Client: The target is the Peptidase M15A C-terminal domain-containing protein from Bacteroidota.

Target sequence: MGFDEQFAPSQDVINNLRLLCENVLQPLRESLGRGVFVNSGYRAPRTNEAVGGSRTSQHLTGQAADIEVGHLTIEQLYQRIKNSGLPFDQLIQEFDQWVHVSYTAAGGRKQCLRAVRENGKVKYIPD

Starting nanobody: QVQLVESGGALVQPGGSLRLSCAASGFTDRISTMRWYRQAPGKEREWVAGVNINEGITAYEDSVKGRFTISRDDARNTVYLQMNSLKPEDTAVYYCAKRVVYSGGYAYTYWGQGTQVTVSS

Backbone model:
Amino acid sequence: MGFDEQFAPSQDVINNLRLLCENVLQPLRESLGRGVFVNSGYRAPRTNEAVGGSRTSQHLTGQAADIEVGHLTIEQLYQRIKNSGLPFDQLIQEFDQWVHVSYTAAGGRKQCLRAVRENGKVKYIPD
Amino acid sequence: QVQLVESGGALVQPGGSLRLSCAASGFTDRISTMRWYRQAPGKEREWVAGVNINEGITAYEDSVKGRFTISRDDARNTVYLQMNSLKPEDTAVYYCAKRVVYSGGYAYTYWGQGTQVTVSS
């Protein structure tokens, strides 16, 4: 169902996913008292290309996840994380369909963006 | 043509177990999740459990955690919901859903027809 490389990520990717979970996703889940659903985490190069992802995407390194929570809208989830003090690197409200959140061990930018479509093209707007 | 078919809904006594199945066909997606929702009479549809297909990561609503287990059989393109220690409050139509992400950031949710679970003494 998935690609073989998608199921056998490198040790660096596994370490990055663990750090994202420990520093962002698990504390978020505890704060919400509800499950955080990961739509997409690590994307192997072939998977990332297949969905039109950037070659520099933090999904390629296991540093990002696209998430939802069942009892919150996407905007509510975005705002909860934005205002939370959690140590994210990048937080993106994507198309009102999911939240992209990333973590880096080197210290985060705390960059907040919104992905919207304008005339059929994706545009990232600083927030 | 894409299709989701649920099965396994039944009438059971409190404390009983059921396993629901959701067979997916016709999908060629790269990033997706399989999800279970339920809707009791007069209530809104609520999320119950899910698994992302790429990593196999599962998540559960708190009310079912520890009692329900989602699993998958990739060879059959099927996900299961094992429901243990069933309570009358679990009575609902259970829906399978598949949420697919396509290039360009488009996401769509496909729904099955639903299967009735009734927990009654």
């Amino acid at each position: 169902m998935g690609f073989d490389e998608q199921f056998a990520p490198s040790q660096d990717v596994i370490n990055n996913l663990r750090l994202l979970c420990e520093n962002v996703l698990q504390p978020l889940r505890e704060s919400l008292g509800r499950g955080v659903f990961v739509n997409s985490g690590y994307r192997a190069p072939r998977t990332n290309e297949a969905v039109g992802g950037s070659r520099t995407s933090q999904h390629l390194t296991g540093q990002a996840a696209d998430i939802e929570v069942g009892h919150l809208t996407i905007e509510q989830l975005y705002q909860r994380i934005k205002n939370s003090g959690l140590p994210f690197d990048q937080l993106i409200q994507e198309f009102d369909q999911w939240v992209h959140v990333s973590y880096t061990a080197a210290g985060g930018r705390k960059q907040c963006l919104r992905a919207v479509r304008e005339n059929g093209k994706v545009k990232y707007i600083p927030d | 043509q894409v299709q989701l078919v649920e099965s396994g809904g039944a009438l059971v006594q409190p404390g009983g177990s059921l396993r629901l199945s959701c067979a997916a066909s016709g999908f060629t997606d790269r990033i997706s999740t399989m999800r279970w929702y339920r809707q009791a009479p007069g209530k809104e549809r609520e999320w119950v459990a899910g698994v992302n297909i790429n990593e196999g990561i599962t998540a559960y609503e708190d009310s079912v955690k520890g009692r329900f287990t989602i699993s998958r059989d990739d060879a059959r393109n099927t996900v299961y919901l094992q429901m243990n220690s069933l309570k009358p409050e679990d009575t609902a139509v259970y829906y399978c859903a598949k949420r697919v992400v396509y290039s360009g950031g488009y996401a769509y949710t496909y729904w099955g027809q639903g299967t009735q679970v009734t927990v009654s003494s």

Consultant: Every structure and change in binding described here is a prediction, not a measurement.

Client: Numbering each chain sequentially, what does T33L in the nanobody's CDR1 do?

Consultant: Predicted affinity decreases relative to the start, which remains the reference. The binder's Thr33 rests against the target's Phe37 and Asn39, whereas the leucine variant cannot be placed reliably. A longer side chain may not fit there.

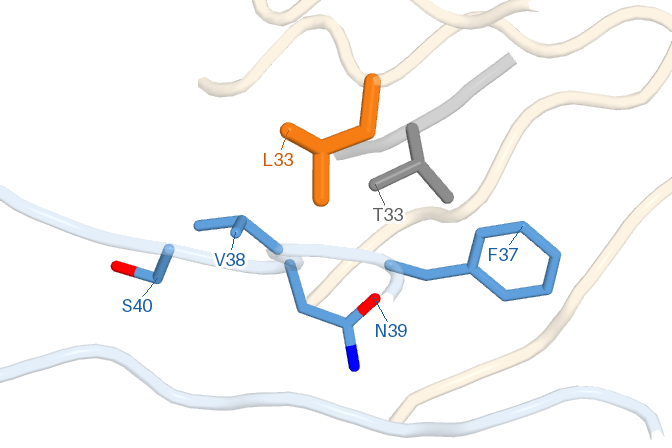
T33L beside target Phe37 and Asn39, with the old side chain gray, the new one orange and target residues blue. Only one of the repeated predictions is pictured each time, with dashes for its possible hydrogen bonds; the discussion ignores those that don't recur across predictions.

Client: What about R99K, in CDR3?

Consultant: It ranks better and becomes the reference. Lysine keeps arginine's salt bridge to target Glu68 and its hydrogen bond to the backbone of target Gln97, and adds packing and another hydrogen bond with Gln97. Binder Asn52 and Ala107 also gain packing against target Asn39 and Gln97, respectively. The slimmer cation probably fits more neatly.

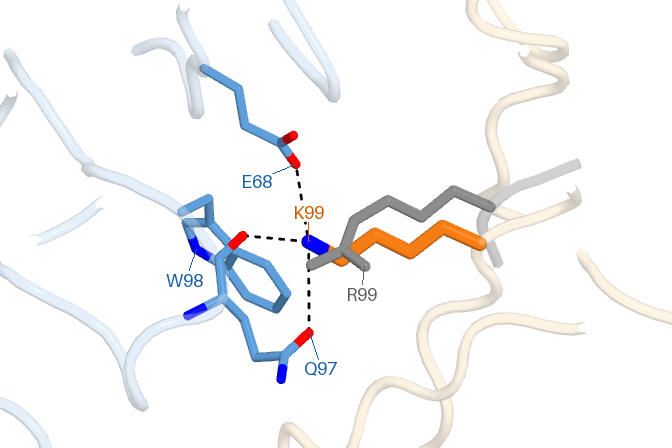
R99K with target Glu68, Gln97 and Trp98.

Client: And S103T, in the same loop?

Consultant: Predicted affinity is essentially unchanged, so serine stays. It only grazes target Ala50, Val51 and Gly52, and threonine merely brushes the first two. Binder Lys99 loses its packing against target Gln97, at no evident cost.

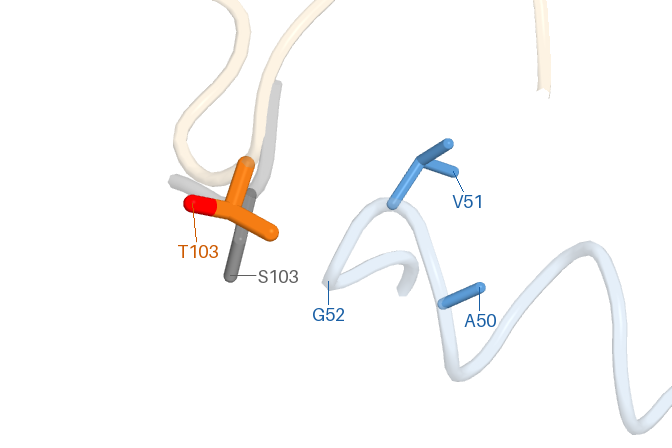
S103T near target Ala50, Val51 and Gly52.

Client: How does I31L in CDR1 fare?

Consultant: This variant is expected to be a stronger binder and is the new reference. Isoleucine lies against target Arg43, Thr47 and Val51, while leucine meets Ser40 and Val51. The two are equally large and both hydrophobic, so the benefit probably comes from where the side chain branches.

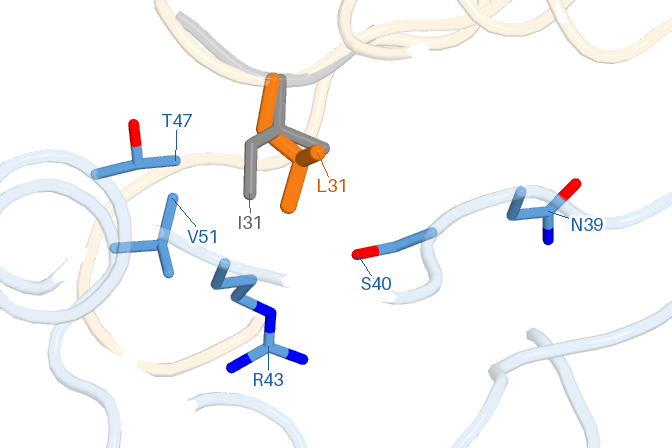
I31L among target Ser40, Arg43, Thr47 and Val51.

Client: What happens with G105L in CDR3?

Consultant: It ranks far worse than this reference, which keeps glycine. The binder's Gly105 backbone hydrogen-bonds to target Arg117. With leucine, no dependable model of the complex emerges, so the contacts cannot show why.

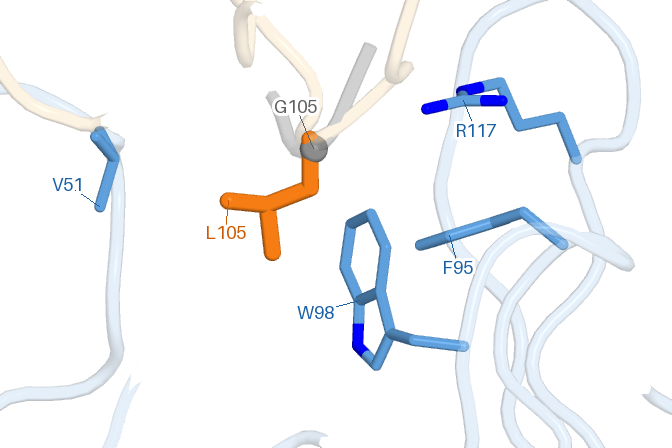
G105L laid onto the earlier design's pose, with target Val51, Phe95, Trp98 and Arg117.

Client: And A59V, in CDR2?

Consultant: Predicted affinity decreases sharply, so alanine stays. Alanine touches target Phe37, and valine reaches Gly35 and Val36 as well. However, the binder's framework Trp47 loses its contact with Phe37, and packing against target Arg34 passes from binder Asp62 to Glu61. The added bulk may push the neighbouring framework out of position.

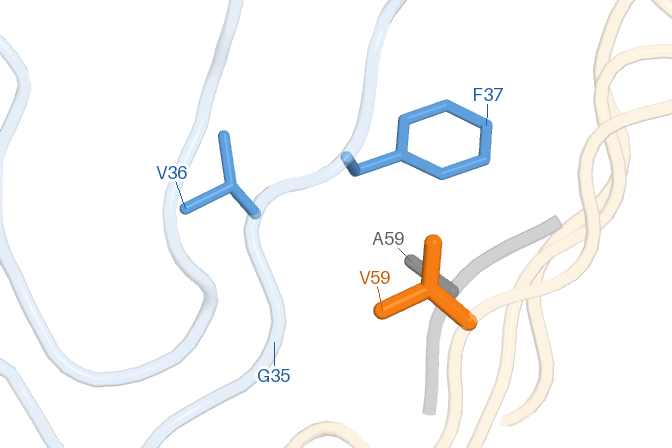
A59V beside target Gly35, Val36 and Phe37.

Client: What does T33F do in CDR1?

Consultant: It is expected to give a much weaker binder and is not kept. Threonine's fit against target Phe37 and Asn39 gives way to an uncertain binding arrangement. Together with the leucine result, this suggests there is room only for a small residue.

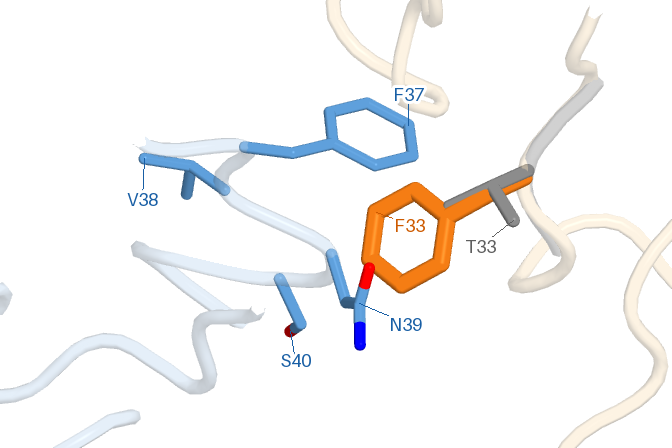
T33F laid onto the earlier design's pose, with target Phe37 and Asn39.

Client: How about its neighbour, M34V?

Consultant: That ranks worse, and methionine stays. Methionine only skims target Phe37, valine makes no consistent target contact, and binder Asn52 stops packing against target Asn39. The effect may be indirect, since this position usually faces the nanobody's core and supports CDR1.

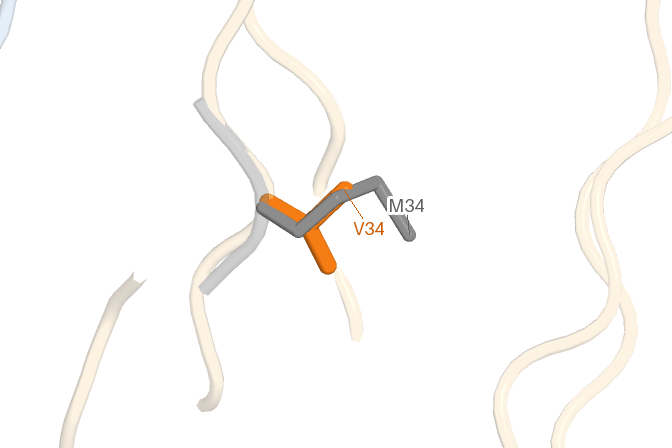
M34V, with no target residue close enough to be drawn.

Client: What comes of R30I, also in CDR1?

Consultant: Predicted affinity increases, and R30I joins I31L/R99K in the reference. Arginine contacts target Ala50, while isoleucine covers both Ala50 and Thr47. A compact hydrophobic side chain plausibly suits the methyl groups on this helix better than a long, charged one.

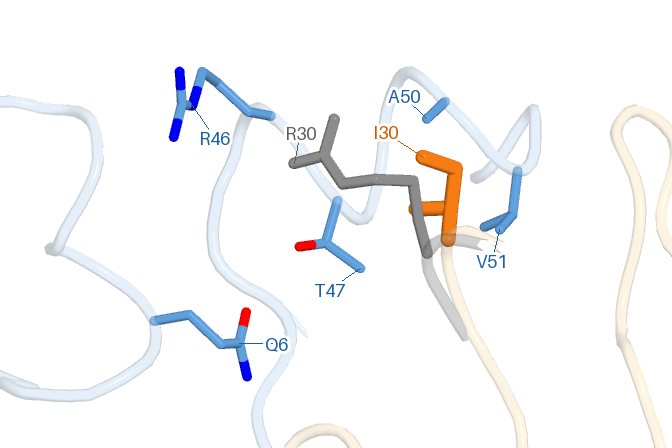
R30I near target Thr47, Ala50 and Val51.

Client: And G104D, in CDR3?

Consultant: It ranks about the same, leaving the reference as it is. Glycine's backbone hydrogen-bonds to target Arg117 and the backbone of target Val51, whereas aspartate hardly reaches Arg117. Binder Lys99 loses a hydrogen bond to target Gln97 but gains contact with Trp98, and binder Ala107 gains a backbone hydrogen bond to Gln97. These changes may cancel out.

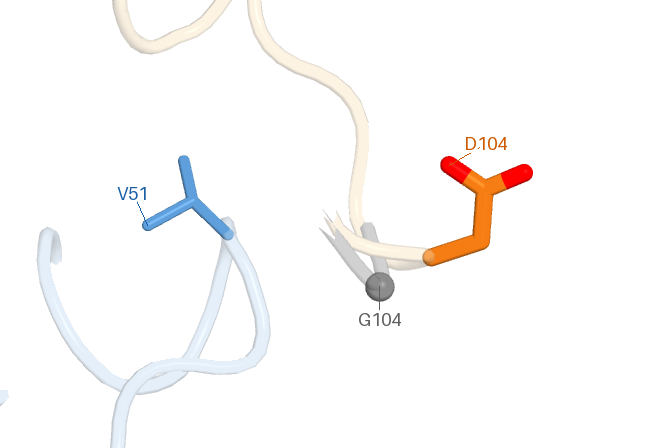
G104D beside target Val51.

Client: What is the effect of K99L in that loop?

Consultant: There is a large decrease in predicted affinity, so lysine stays. Leucine's side chain can supply neither the salt bridge to target Glu68 nor the hydrogen bonds to Gln97, and the variant's placement is unreliable. The site appears to need the positive charge that lysine and arginine share.

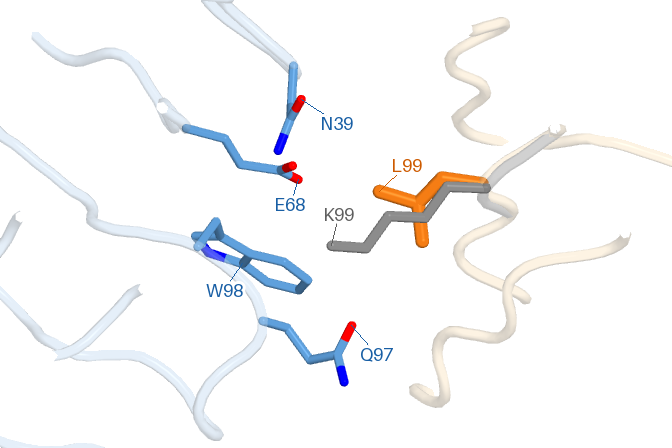
K99L laid onto the earlier design's pose, with target Glu68, Gln97 and Trp98.

Client: And R35L, in CDR1?

Consultant: This variant ranks far worse and is set aside. Binder Arg35 lies against target Phe37, hydrogen-bonds to Asn39 and forms a salt bridge with Glu68. Leucine yields no trustworthy complex, probably because hydrophobic contact alone cannot replace those polar links.

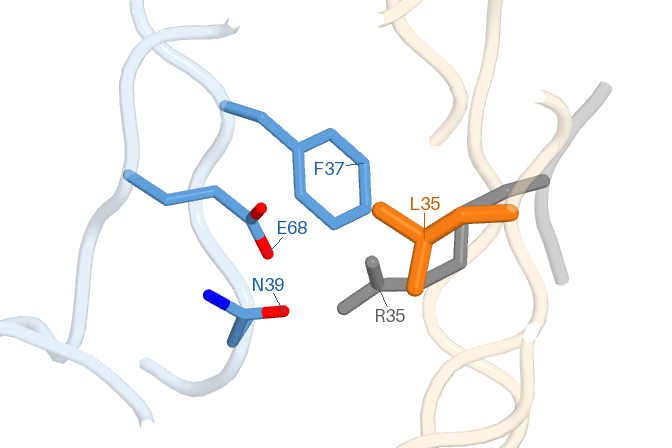
R35L with target Phe37, Asn39 and Glu68.

Client: How does E55D in CDR2 compare?

Consultant: A much weaker binder is expected, so glutamate stays. It rests on target Gly41 and hydrogen-bonds to the backbone of Gly41 and Tyr42. Aspartate has the same charge but holds no steady contact, apparently falling one carbon short. Among other shifts, binder Ile57 loses its contact with target Val38.

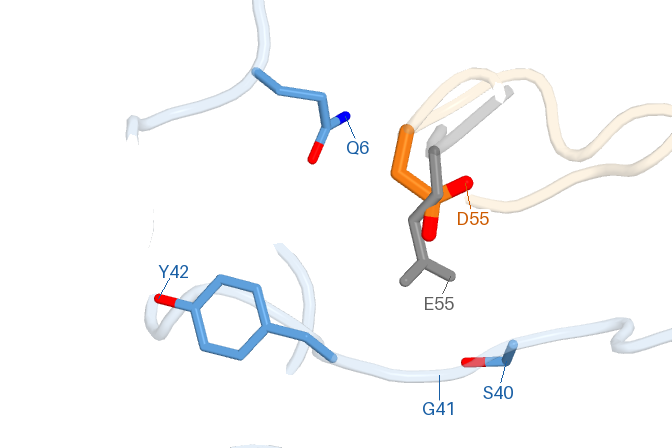
E55D near target Gly41 and Tyr42.

Client: What does G105L in CDR3 do on the current reference?

Consultant: Here predicted affinity increases, and the mutation is carried forward. Leucine keeps glycine's backbone hydrogen bond to target Arg117, adds one to the backbone of target Val51, and nestles against the hydrophobic Val51 and Phe95. Binder Ile30 now touches that valine too.

The earlier G105L variant, which ranks far worse, differs only in having Arg30. Ile30 may help seat the leucine around target Val51, though the earlier complex is too uncertain to confirm that.

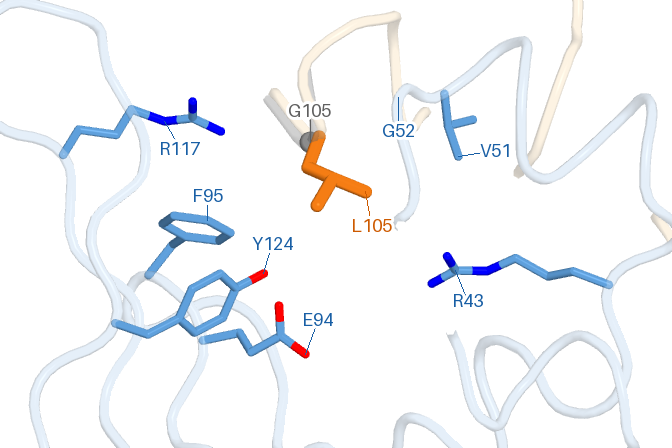
G105L among target Val51, Phe95 and Arg117.

Client: What about N52V, in CDR2?

Consultant: It ranks far worse, and asparagine stays. Binder Asn52 touches target Asn39 and hydrogen-bonds to the backbone of Val38 and Asn39. Valine contacts target Phe37 and Asn39 but cannot make those bonds. Binder Arg35 and Glu55 also lose hydrogen bonds to target Asn39 and Gly41, respectively, suggesting that asparagine steadies a wider polar network.

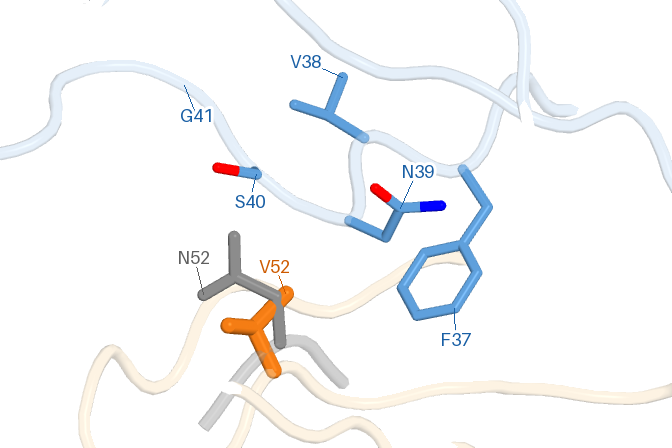
N52V beside target Phe37, Val38, Asn39 and Gly41.

Client: And N52D?

Consultant: Predicted affinity decreases steeply, so the reference holds. The variant has no well-defined position on the target. Aspartate resembles asparagine in shape, but it adds a charge and lacks the amide hydrogen-bond donor, which the backbone of target Val38 and Asn39 probably needs.

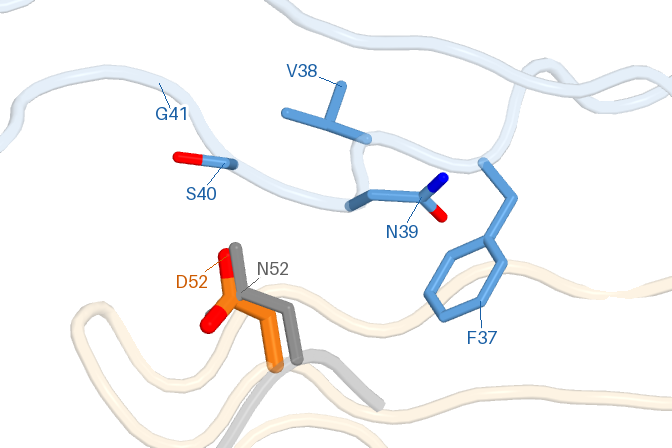
N52D laid onto the earlier design's pose, with target Val38 and Asn39.

Client: What does V51W do in the binder's CDR2?

Consultant: The variant is expected to bind far more weakly and is dropped. The binder's own Val51 makes only glancing contact with target Phe37, and with tryptophan the complex cannot be modelled with confidence. This position usually points inward, so a large ring might distort the loop.

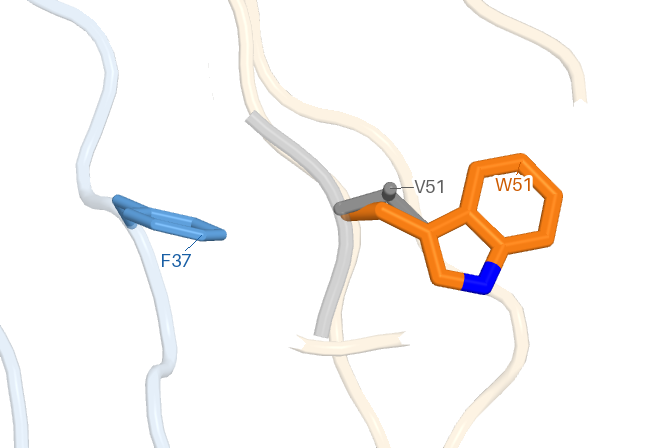
Binder V51W laid onto the earlier design's pose, with target Phe37.

Client: How does Y106E in CDR3 fare?

Consultant: It ranks about level with the reference, so tyrosine stays. Both residues lean against target Arg117, and glutamate adds a salt bridge to it. Meanwhile binder Ile30 trades contact with target Val51 for Phe3. The new charge pair may only repay the cost of shedding water.

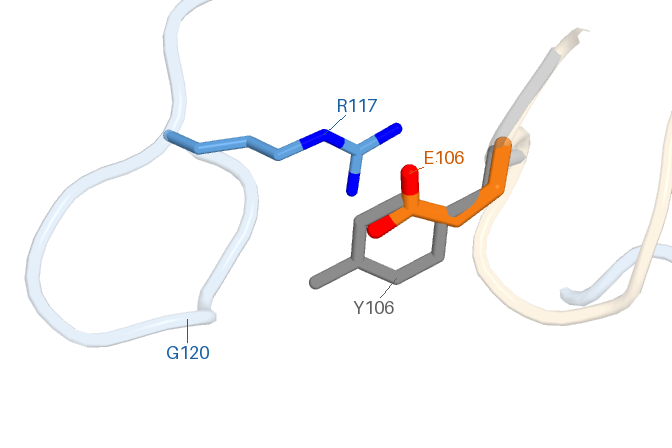
Y106E near target Arg117 and Gly120.

Client: Which design is best overall?

Consultant: The one carrying R30I/I31L/R99K/G105L. It ranks far better than the start, and its interface is predicted with confidence.

Its sequence: QVQLVESGGALVQPGGSLRLSCAASGFTDILSTMRWYRQAPGKEREWVAGVNINEGITAYEDSVKGRFTISRDDARNTVYLQMNSLKPEDTAVYYCAKKVVYSGLYAYTYWGQGTQVTVSS

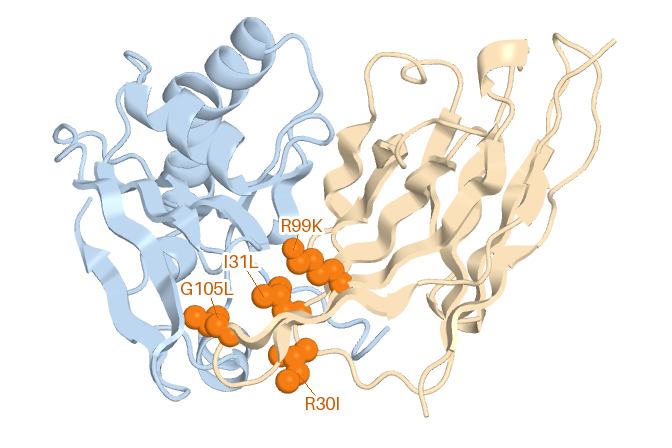
The whole final complex, with the target pale blue, the binder pale orange and side chains that differ from the start as orange spheres.

Client: So what does this target want from a binder?

Consultant: The predictions favor a precise polar centre. On the binder, that means Arg35 and Lys99 as positive partners for target Glu68, the Asn52 amide against the backbone of target Val38 and Asn39, and Glu55 at full length to reach target Gly41 and Tyr42. Beside this, they favor hydrophobic Ile30, Leu31 and Leu105 around target Val51, with Leu105 helping only in the variant that also has Ile30.

They favor keeping binder Thr33 and Ala59 small where they meet target Phe37, and retaining binder Met34 and Val51 as likely loop supports. The mutations tried at binder positions 103, 104 and 106 make little difference. What the predictions advise against is crowding target Phe37, shortening Glu55, giving Asn52 a negative charge, or exchanging the polar anchors for hydrophobic side chains.